# Design review: a minibinder for a Pseudomonadota arginine repressor

Target, the arginine repressor: MANNPEDASQDANNLLAALSDILRNGQASTQQEICQELANQGFKINQSKISRLLHKLAAIKVKNSQGQIGYRLPGELAPPPTQAPLAHLIIKIAANENLVVIQTSPGSASLIARMLDFQDSQSEILATLAGDDTIFVAPKSVKRIHATFQEVKKLLASIK

Starting binder, 93 residues: HHHLSPEEREELRRRYERVIARDEEKQDRMIDFAFKNRGSPDFDEMLSLLSEIAYYLGQMKYAVEDNDDEDFEFARREFEKSMKKFEEVMARQ

Structure prediction before any mutation:
Amino acid sequence: MANNPEDASQDANNLLAALSDILRNGQASTQQEICQELANQGFKINQSKISRLLHKLAAIKVKNSQGQIGYRLPGELAPPPTQAPLAHLIIKIAANENLVVIQTSPGSASLIARMLDFQDSQSEILATLAGDDTIFVAPKSVKRIHATFQEVKKLLASIK
Amino acid sequence: HHHLSPEEREELRRRYERVIARDEEKQDRMIDFAFKNRGSPDFDEMLSLLSEIAYYLGQMKYAVEDNDDEDFEFARREFEKSMKKFEEVMARQ
């Protein structure tokens, strides 16, 4: 039965889907564990191929609810990875009554904050403060915090 | 994790943290460079490379926390590849 090369492109599509399912289920922490799970499903794969696929999916390494480090797909502003590379660094955007908070991959907050400051249309943003993995966005008016929240989402979605 | 004494593991962890700190300084300089050159036709390429650099920096940080030497070494290799590409873009400016 066939281990022929023509199955390779179908295997690549099935592999990407299988990897996406593994990431959604949160069952694997390291690339070695991901490799093993894919091998258990019948895929021939190595760590270099997994790394390229994780990057293609814009997967990020984050702590899960049990404190373990795992890979997950990007959050609510995750357009296709090939169109918005910075989007894969953003985990979550949320607001309370006073602030918009952006959670990022560790070490990414300063880059993303500089991109926000660079954008021409910042009509609702007063200032940003970036730590290692968190950005606080101060609105020009807390009464318009929802406008600030939508502006942040729009600006981050427009970053190419 | 299992072949290193607790003392050897802690020394390795400190070495990783020093590597990360040095790489954060390089990242900061490259971010500054990109935004000083924001009018360049290469700006989008610079941002794409900075995104890759930031991604693998984060992976190194998680690998240290997880005591995962294999993930650390892999993330560091990819980080350095992206840094080299960024340096080539810098040379064109």

The binder's first two helices meet a largely nonpolar target surface formed by P85, L86, L89, L111, M115 and F118. At its edges, binder D32 pairs with target R114 and binder K61 with target D132. The binder's second and third helices also reach the target between Q47 and Y71.

All structures and binding outcomes here are computational predictions, with nothing measured in an assay. Each round makes replacements in the working design, the best binder up to that point.

## Round 1: D32P/L50I

With D32P/L50I, the binder may well bind far less avidly, by prediction, and it finds no reliable pose. Proline cannot keep the salt bridge from binder D32 to target R114 and probably disturbs helix 1. Isoleucine also reshapes the side chain facing target L111, so the blame cannot be divided.

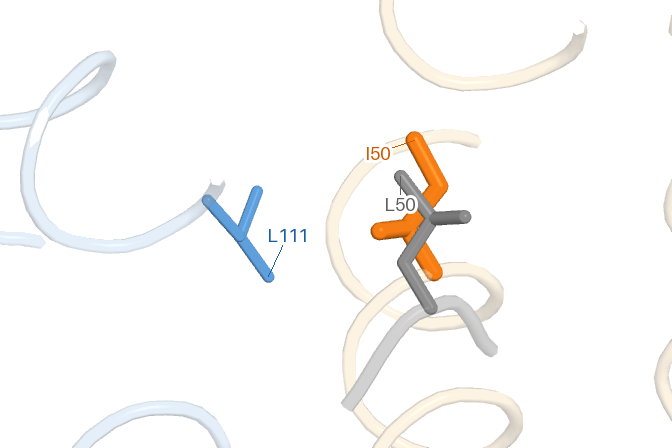
L50I beside target L111, with the old side chain gray, the new one orange and target residues blue. Throughout, dashed lines are the polar contacts of just the one model drawn; a bond that most other predictions lack is treated as absent in the text.

## Round 2: F35K/S51V/Y55Q/Q59N

Judged against the working design, the F35K/S51V/Y55Q/Q59N variant's predicted hold is looser. On helix 1, K35 keeps target F118 but loses R114 and M115. On helix 2, V51 gives up a hydrogen bond to the target's P85 backbone, Q55 makes one to target R72, and N59 leaves target Y71. The pose shifts, and the new polar contacts apparently fail to repay the lost aromatic packing.

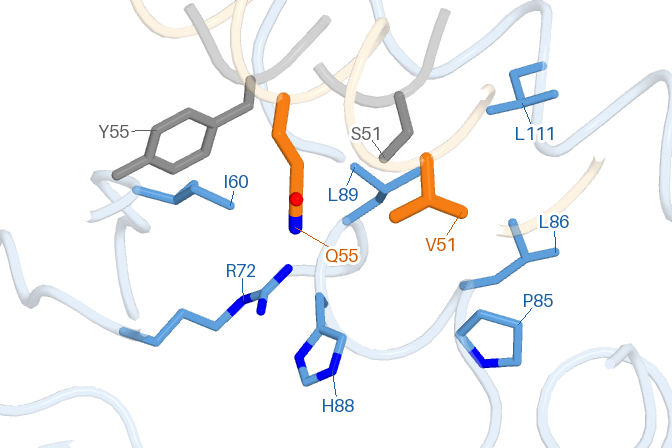
Y55Q and S51V among target I60, R72, P85, L86 and L89.

## Round 3: Q27H/F35H/L50Y

Bottom line on Q27H/F35H/L50Y: much poorer predicted binding, with no dependable placement. Binder Q27 only grazes target G107, but F35 and L50 cover the nonpolar surface around target M115 and L111. A more polar ring at 35 and a bulkier one at 50 may both fit badly there.

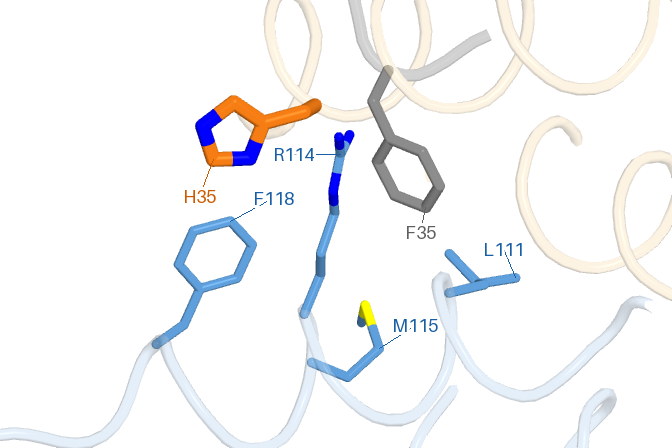
F35H near target L111, R114, M115 and F118.

## Round 4: G58R/K61L/D66E

Per the model, G58R/K61L/D66E probably lowers affinity sharply, and the pose becomes uncertain. Binder G58 lies by target S105 and P106, where arginine may lack room. Leucine at 61 cannot pair with target D132. Binder D66, which merely brushes target I69, seems the least likely cause.

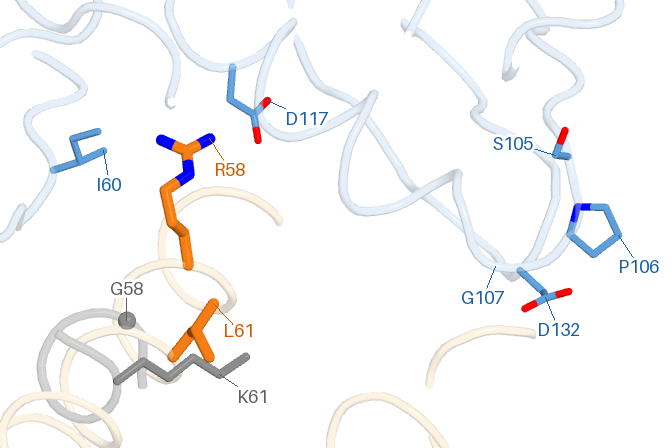
G58R and K61L near target S105, P106, G107 and D132.

## Round 5: F43V/Q59W/E65W

Owing to F43V/Q59W/E65W, the modeled complex weakens. On helix 2, the smaller V43 no longer reaches target F118, and W65 forfeits the salt bridge to target K63. W59 adds contact with target L54 and H55 but loses the hydrogen bond to Y71. The extra bulk does not appear to offset these losses.

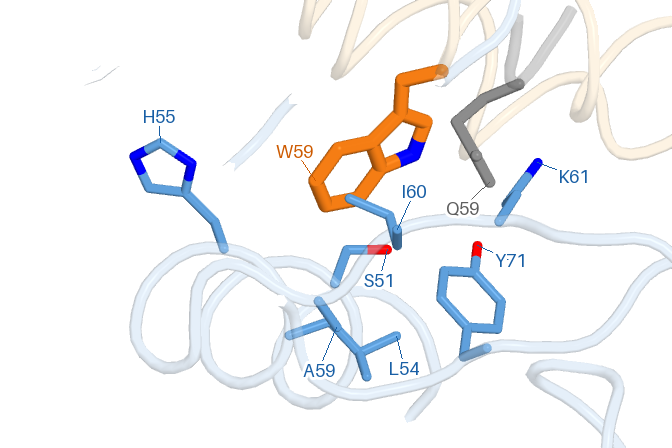
Q59W among target L54, H55, K61 and Y71.

## Round 6: I31V/F35L

What is modeled here is I31V/F35L, and it appears to impair binding. On helix 1, V31 still meets target L111 and R114, while L35 keeps M115 and F118 but loses R114. Binder A54 also leaves target S108. Both replacements stay nonpolar but shrink, suggesting that this patch needs volume too.

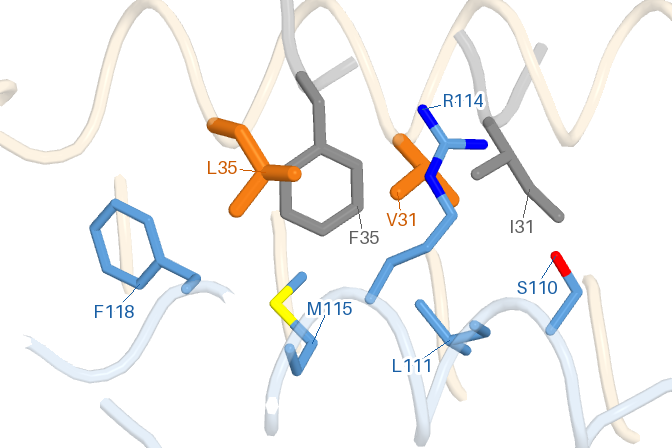
F35L and I31V facing target L111, R114, M115 and F118.

## Round 7: D32Q/K61P

With D32Q/K61P, the binder is expected to bind far less avidly. Its salt bridges to target R114 and D132 both disappear, leaving Q32 and P61 in only glancing contact with the target. Proline may also distort helix 2, so the loss need not reflect charge alone.

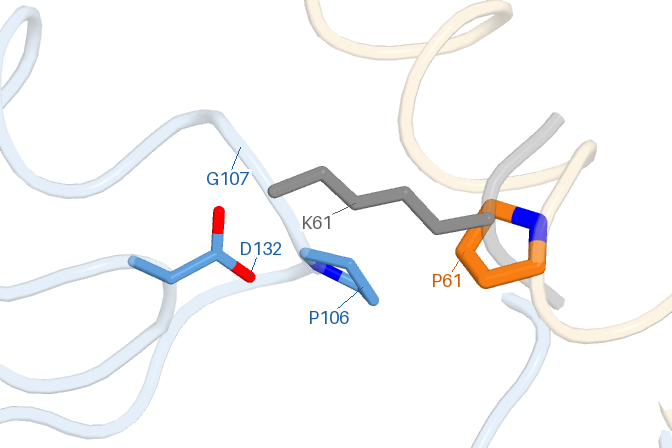
K61P beside target P106, G107 and D132.

## Round 8: R38H/G58E/Y62H/E78R

Against the working design, the R38H/G58E/Y62H/E78R variant's computed hold is much looser, and its placement is unreliable. The replacements alter the binder's contacts with target F118 (through R38) and with target K61, V62, I69 and P106 (through Y62); E78 is peripheral. As in round 4, a long side chain replaces binder G58, now with the opposite charge, which hints at crowding.

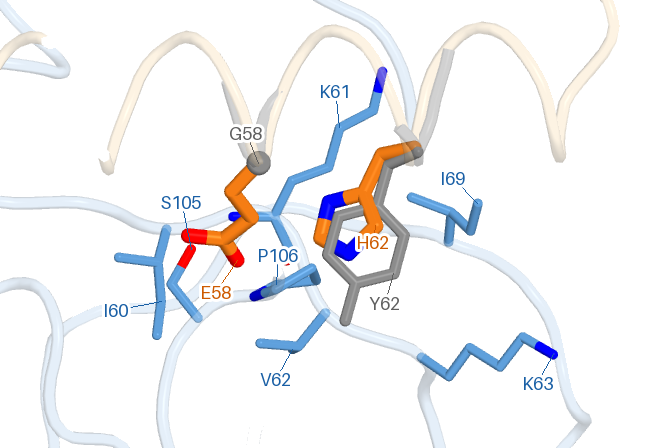
Y62H and G58E, laid onto the earlier design's pose, near target K61, V62, I69, S105 and P106.

## Round 9: S51I/Y55F/E70D

Bottom line on S51I/Y55F/E70D: improved predicted binding, and all three carry forward. On helix 2, I51 trades the hydrogen bond to the target's P85 backbone for added contact with target L89 and M115. F55 also gives up a backbone hydrogen bond and settles against target I60, A84, H88 and L89. Binder D70 makes no lasting contact. Fuller nonpolar packing is the likely benefit, although binder D68 also gains a salt bridge to target K61.

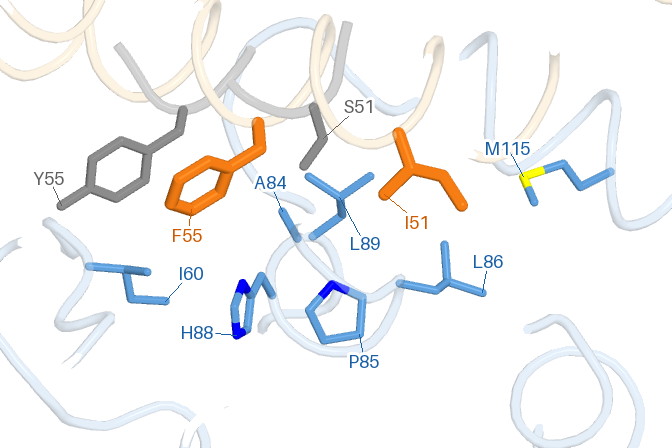
S51I and Y55F among target P85, L86, H88, L89 and M115.

## Round 10: D28E/D66A/F79M

Per the model, D28E/D66A/F79M probably leaves affinity about the same, so the working design stands. The longer binder E28 reaches target S110 with a hydrogen bond, while A66 loses a salt bridge to target K61. Binder position 79 stays off the interface. These effects may cancel, or each may be small.

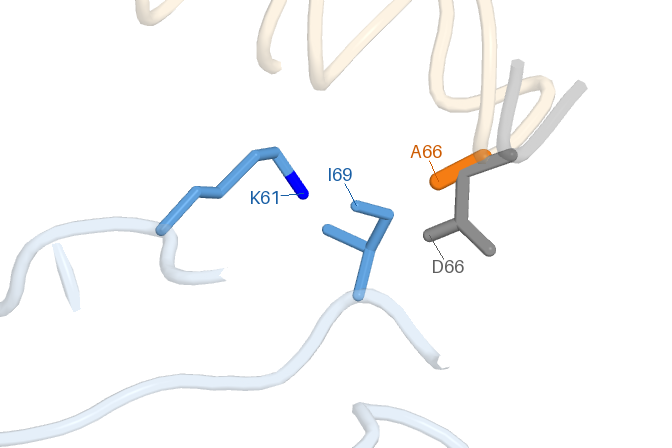
D66A beside target K61 and I69.

## Round 11: R38E/Q59N

After R38E/Q59N, the modeled complex holds about as before, and neither replacement is kept. Binder loop residue 38 still rests against target F118 despite the charge reversal, so its charge seems unimportant. The shorter binder N59 keeps both contact and a hydrogen bond with target K61.

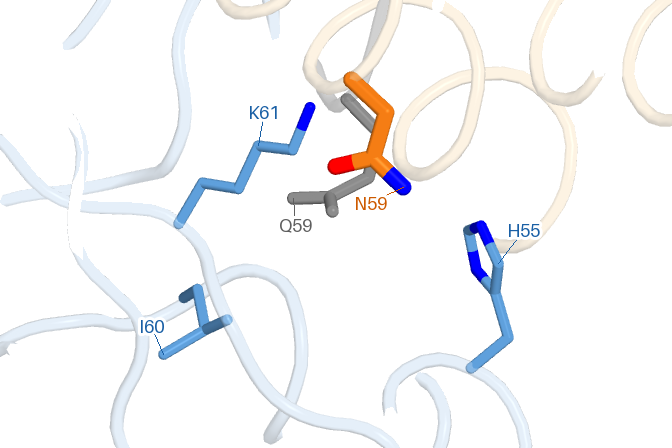
Q59N near target H55, I60 and K61.

## Round 12: E24Q/D28E/D66A/F74Y

This round models E24Q/D28E/D66A/F74Y, which appears to enhance binding and becomes the working design. On helix 1, Q24 turns a like-charge approach to target D132 into a hydrogen bond, and E28 again bonds to target S110. Binder A66 loses its salt bridge, and Y74 leaves target H55. Since D28E and D66A bring no net gain in round 10, relief of the repulsion is the most plausible cause, though E24Q is not tested alone.

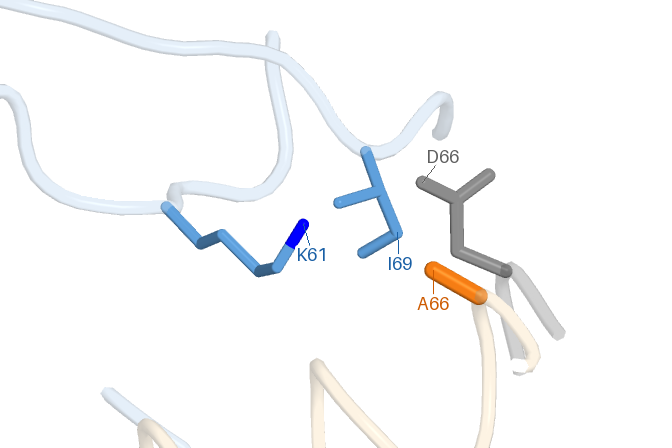
D66A near target K61 and I69.

## Round 13: R38Q/Y62L/A63L/D71E

With R38Q/Y62L/A63L/D71E, the binder is predicted to bind much as before, and the working design stays. Binder Q38 keeps target F118. L62 retains target K61 and P106 but releases V62, K63 and I69, while binder L63 leans on target K61. Binder E71 loses the polar links to target H55 and K61, suggesting that this flank contributes little.

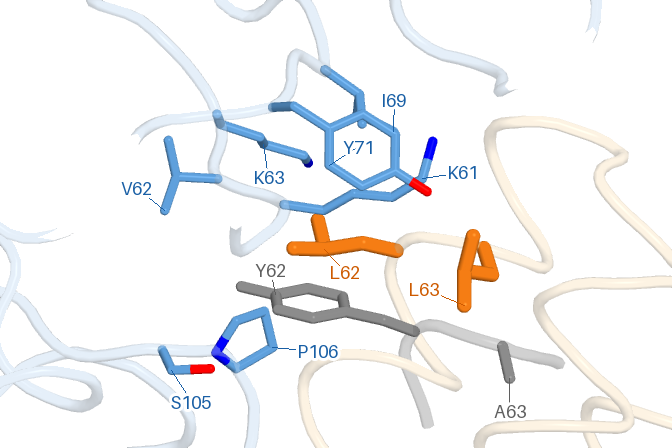
Y62L and A63L near target K61, V62, K63, I69 and P106.

## Round 14: Q27M/D71A

Judged against the working design, the Q27M/D71A variant's predicted hold is firmer, and both replacements carry forward. On helix 1, M27 only skims target G107, as glutamine does. On helix 3, A71 gives up the hydrogen bond to target H55 and the salt bridge to target K61. Binder I51 regains contact with target L89, lost in round 12, but the contacts do not clearly explain the gain.

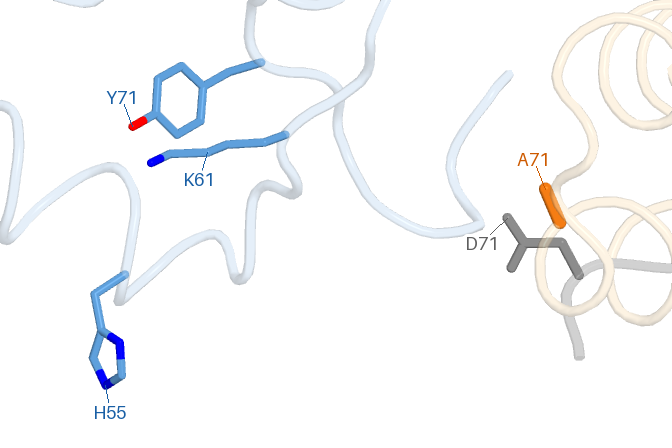
D71A near target H55, K61 and Y71.

## Round 15: I51Y/Q59W

Bottom line on I51Y/Q59W: poorer computed binding. Binder Y51 keeps target L86 and reaches L111 but loses P85, L89 and M115, while W59 moves from target L77 to P74. The pose shifts, and binder Q24 parts from target D132. Tyrosine may be too large for the space isoleucine fills.

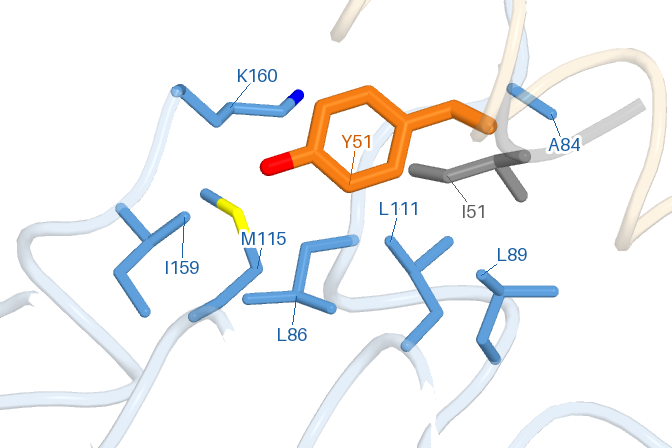
I51Y among target L86, L89, L111 and M115.

## Round 16: R38E/I51E

Per the model, R38E/I51E probably lowers affinity. Binder E38 still touches target F118, and the same replacement is tolerated in round 11, so suspicion falls on I51E. Glutamate there loses target P85 and places a charge among L86, L89 and M115, where shedding its water is probably costly.

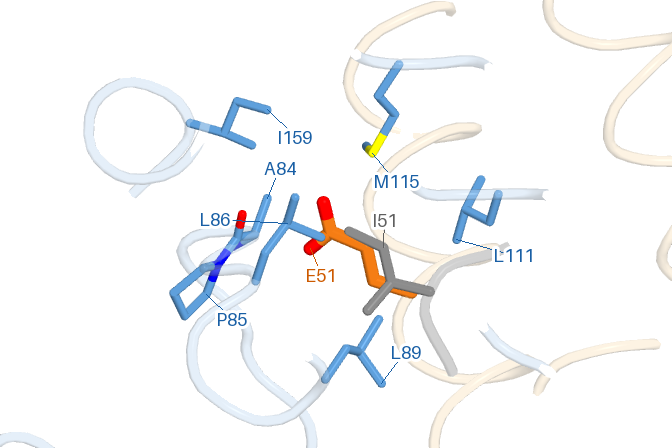
I51E among target P85, L86, L89 and M115.

## Round 17: F43Y/Q59M

Owing to F43Y/Q59M, the predicted complex weakens. Binder Y43 loses target F118, as valine does in round 5, suggesting that even an added hydroxyl upsets this contact. Binder M59 exchanges target L77 for P74, and Q24 loses its hydrogen bond to target D132. Either replacement could be responsible.

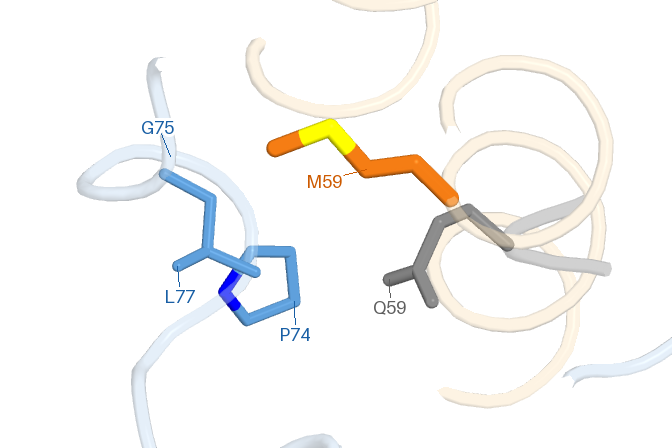
Q59M near target P74, G75 and L77.

## Round 18: E28H/I31D/D44Y/I51L

What is modeled here is E28H/I31D/D44Y/I51L, and it appears to impair binding severely, leaving no trustworthy pose. I31D puts a short, charged side chain where the binder meets target L111, making it the chief suspect. However, the replacements also disturb the binder residues facing target S110 (E28), K160 (D44) and L86 (I51), so leucine at 51 cannot be judged separately.

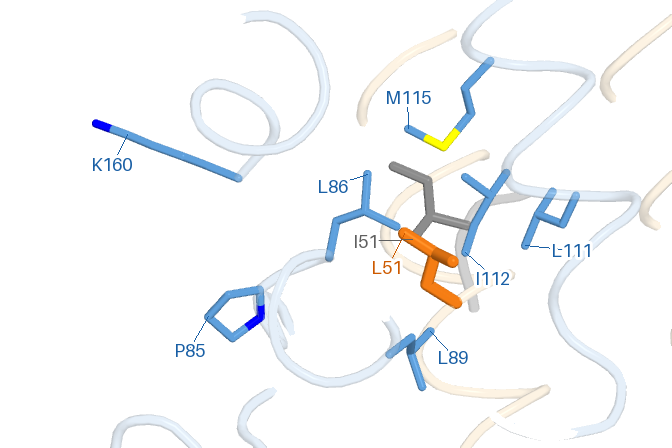
I51L among target P85, L86, L89, L111 and M115.

## The resulting design

The best design comes from round 14 and carries E24Q/Q27M/D28E/S51I/Y55F/D66A/E70D/D71A/F74Y. It is predicted to bind far better than the starting binder, with a confidently modeled interface.

Final binder: HHHLSPEEREELRRRYERVIARDQEKMERMIDFAFKNRGSPDFDEMLSLLIEIAFYLGQMKYAVEANDDDAFEYARREFEKSMKKFEEVMARQ

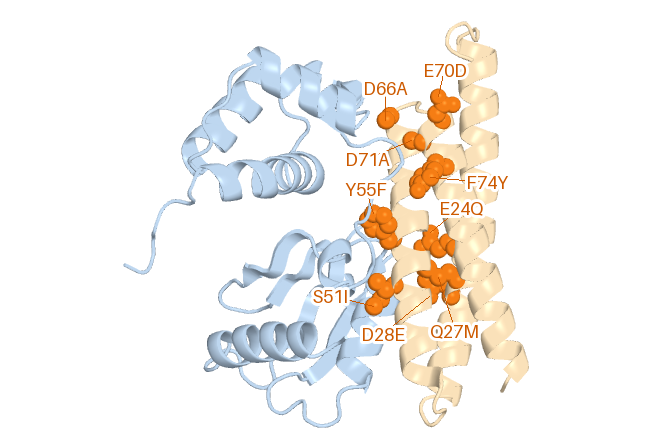
The whole final complex, with the target pale blue, the binder pale orange and side chains that differ from the start as orange spheres.

## What this target wants

The predictions favor a continuous, well-fitted nonpolar face. Binder I31, F35, F43, L47 and L50 cover target L111, M115, F118 and the stem of R114. A medium-sized hydrophobic residue, I51, fits among target P85, L86, L89 and M115, and an aromatic one, F55, lies against target L77, A78, H88 and L89.

At the rim, they favor complementary polar groups: binder D32 for target R114, and binder K61 with a neutral Q24 for target D132. The hydrogen bond from binder E28 to target S110 is compatible but shows no benefit of its own. Binder position 38 tolerates varied polar side chains, and the salt bridges to target K61 appear dispensable.

Because the replacements come in groups, the cautions are inferences. The predictions argue against smaller or charged residues at binder 31 and 35, replacing F43, charge or great bulk at 51, long side chains at 58, large hydrophobic ones at 59, and proline in the contacting helices.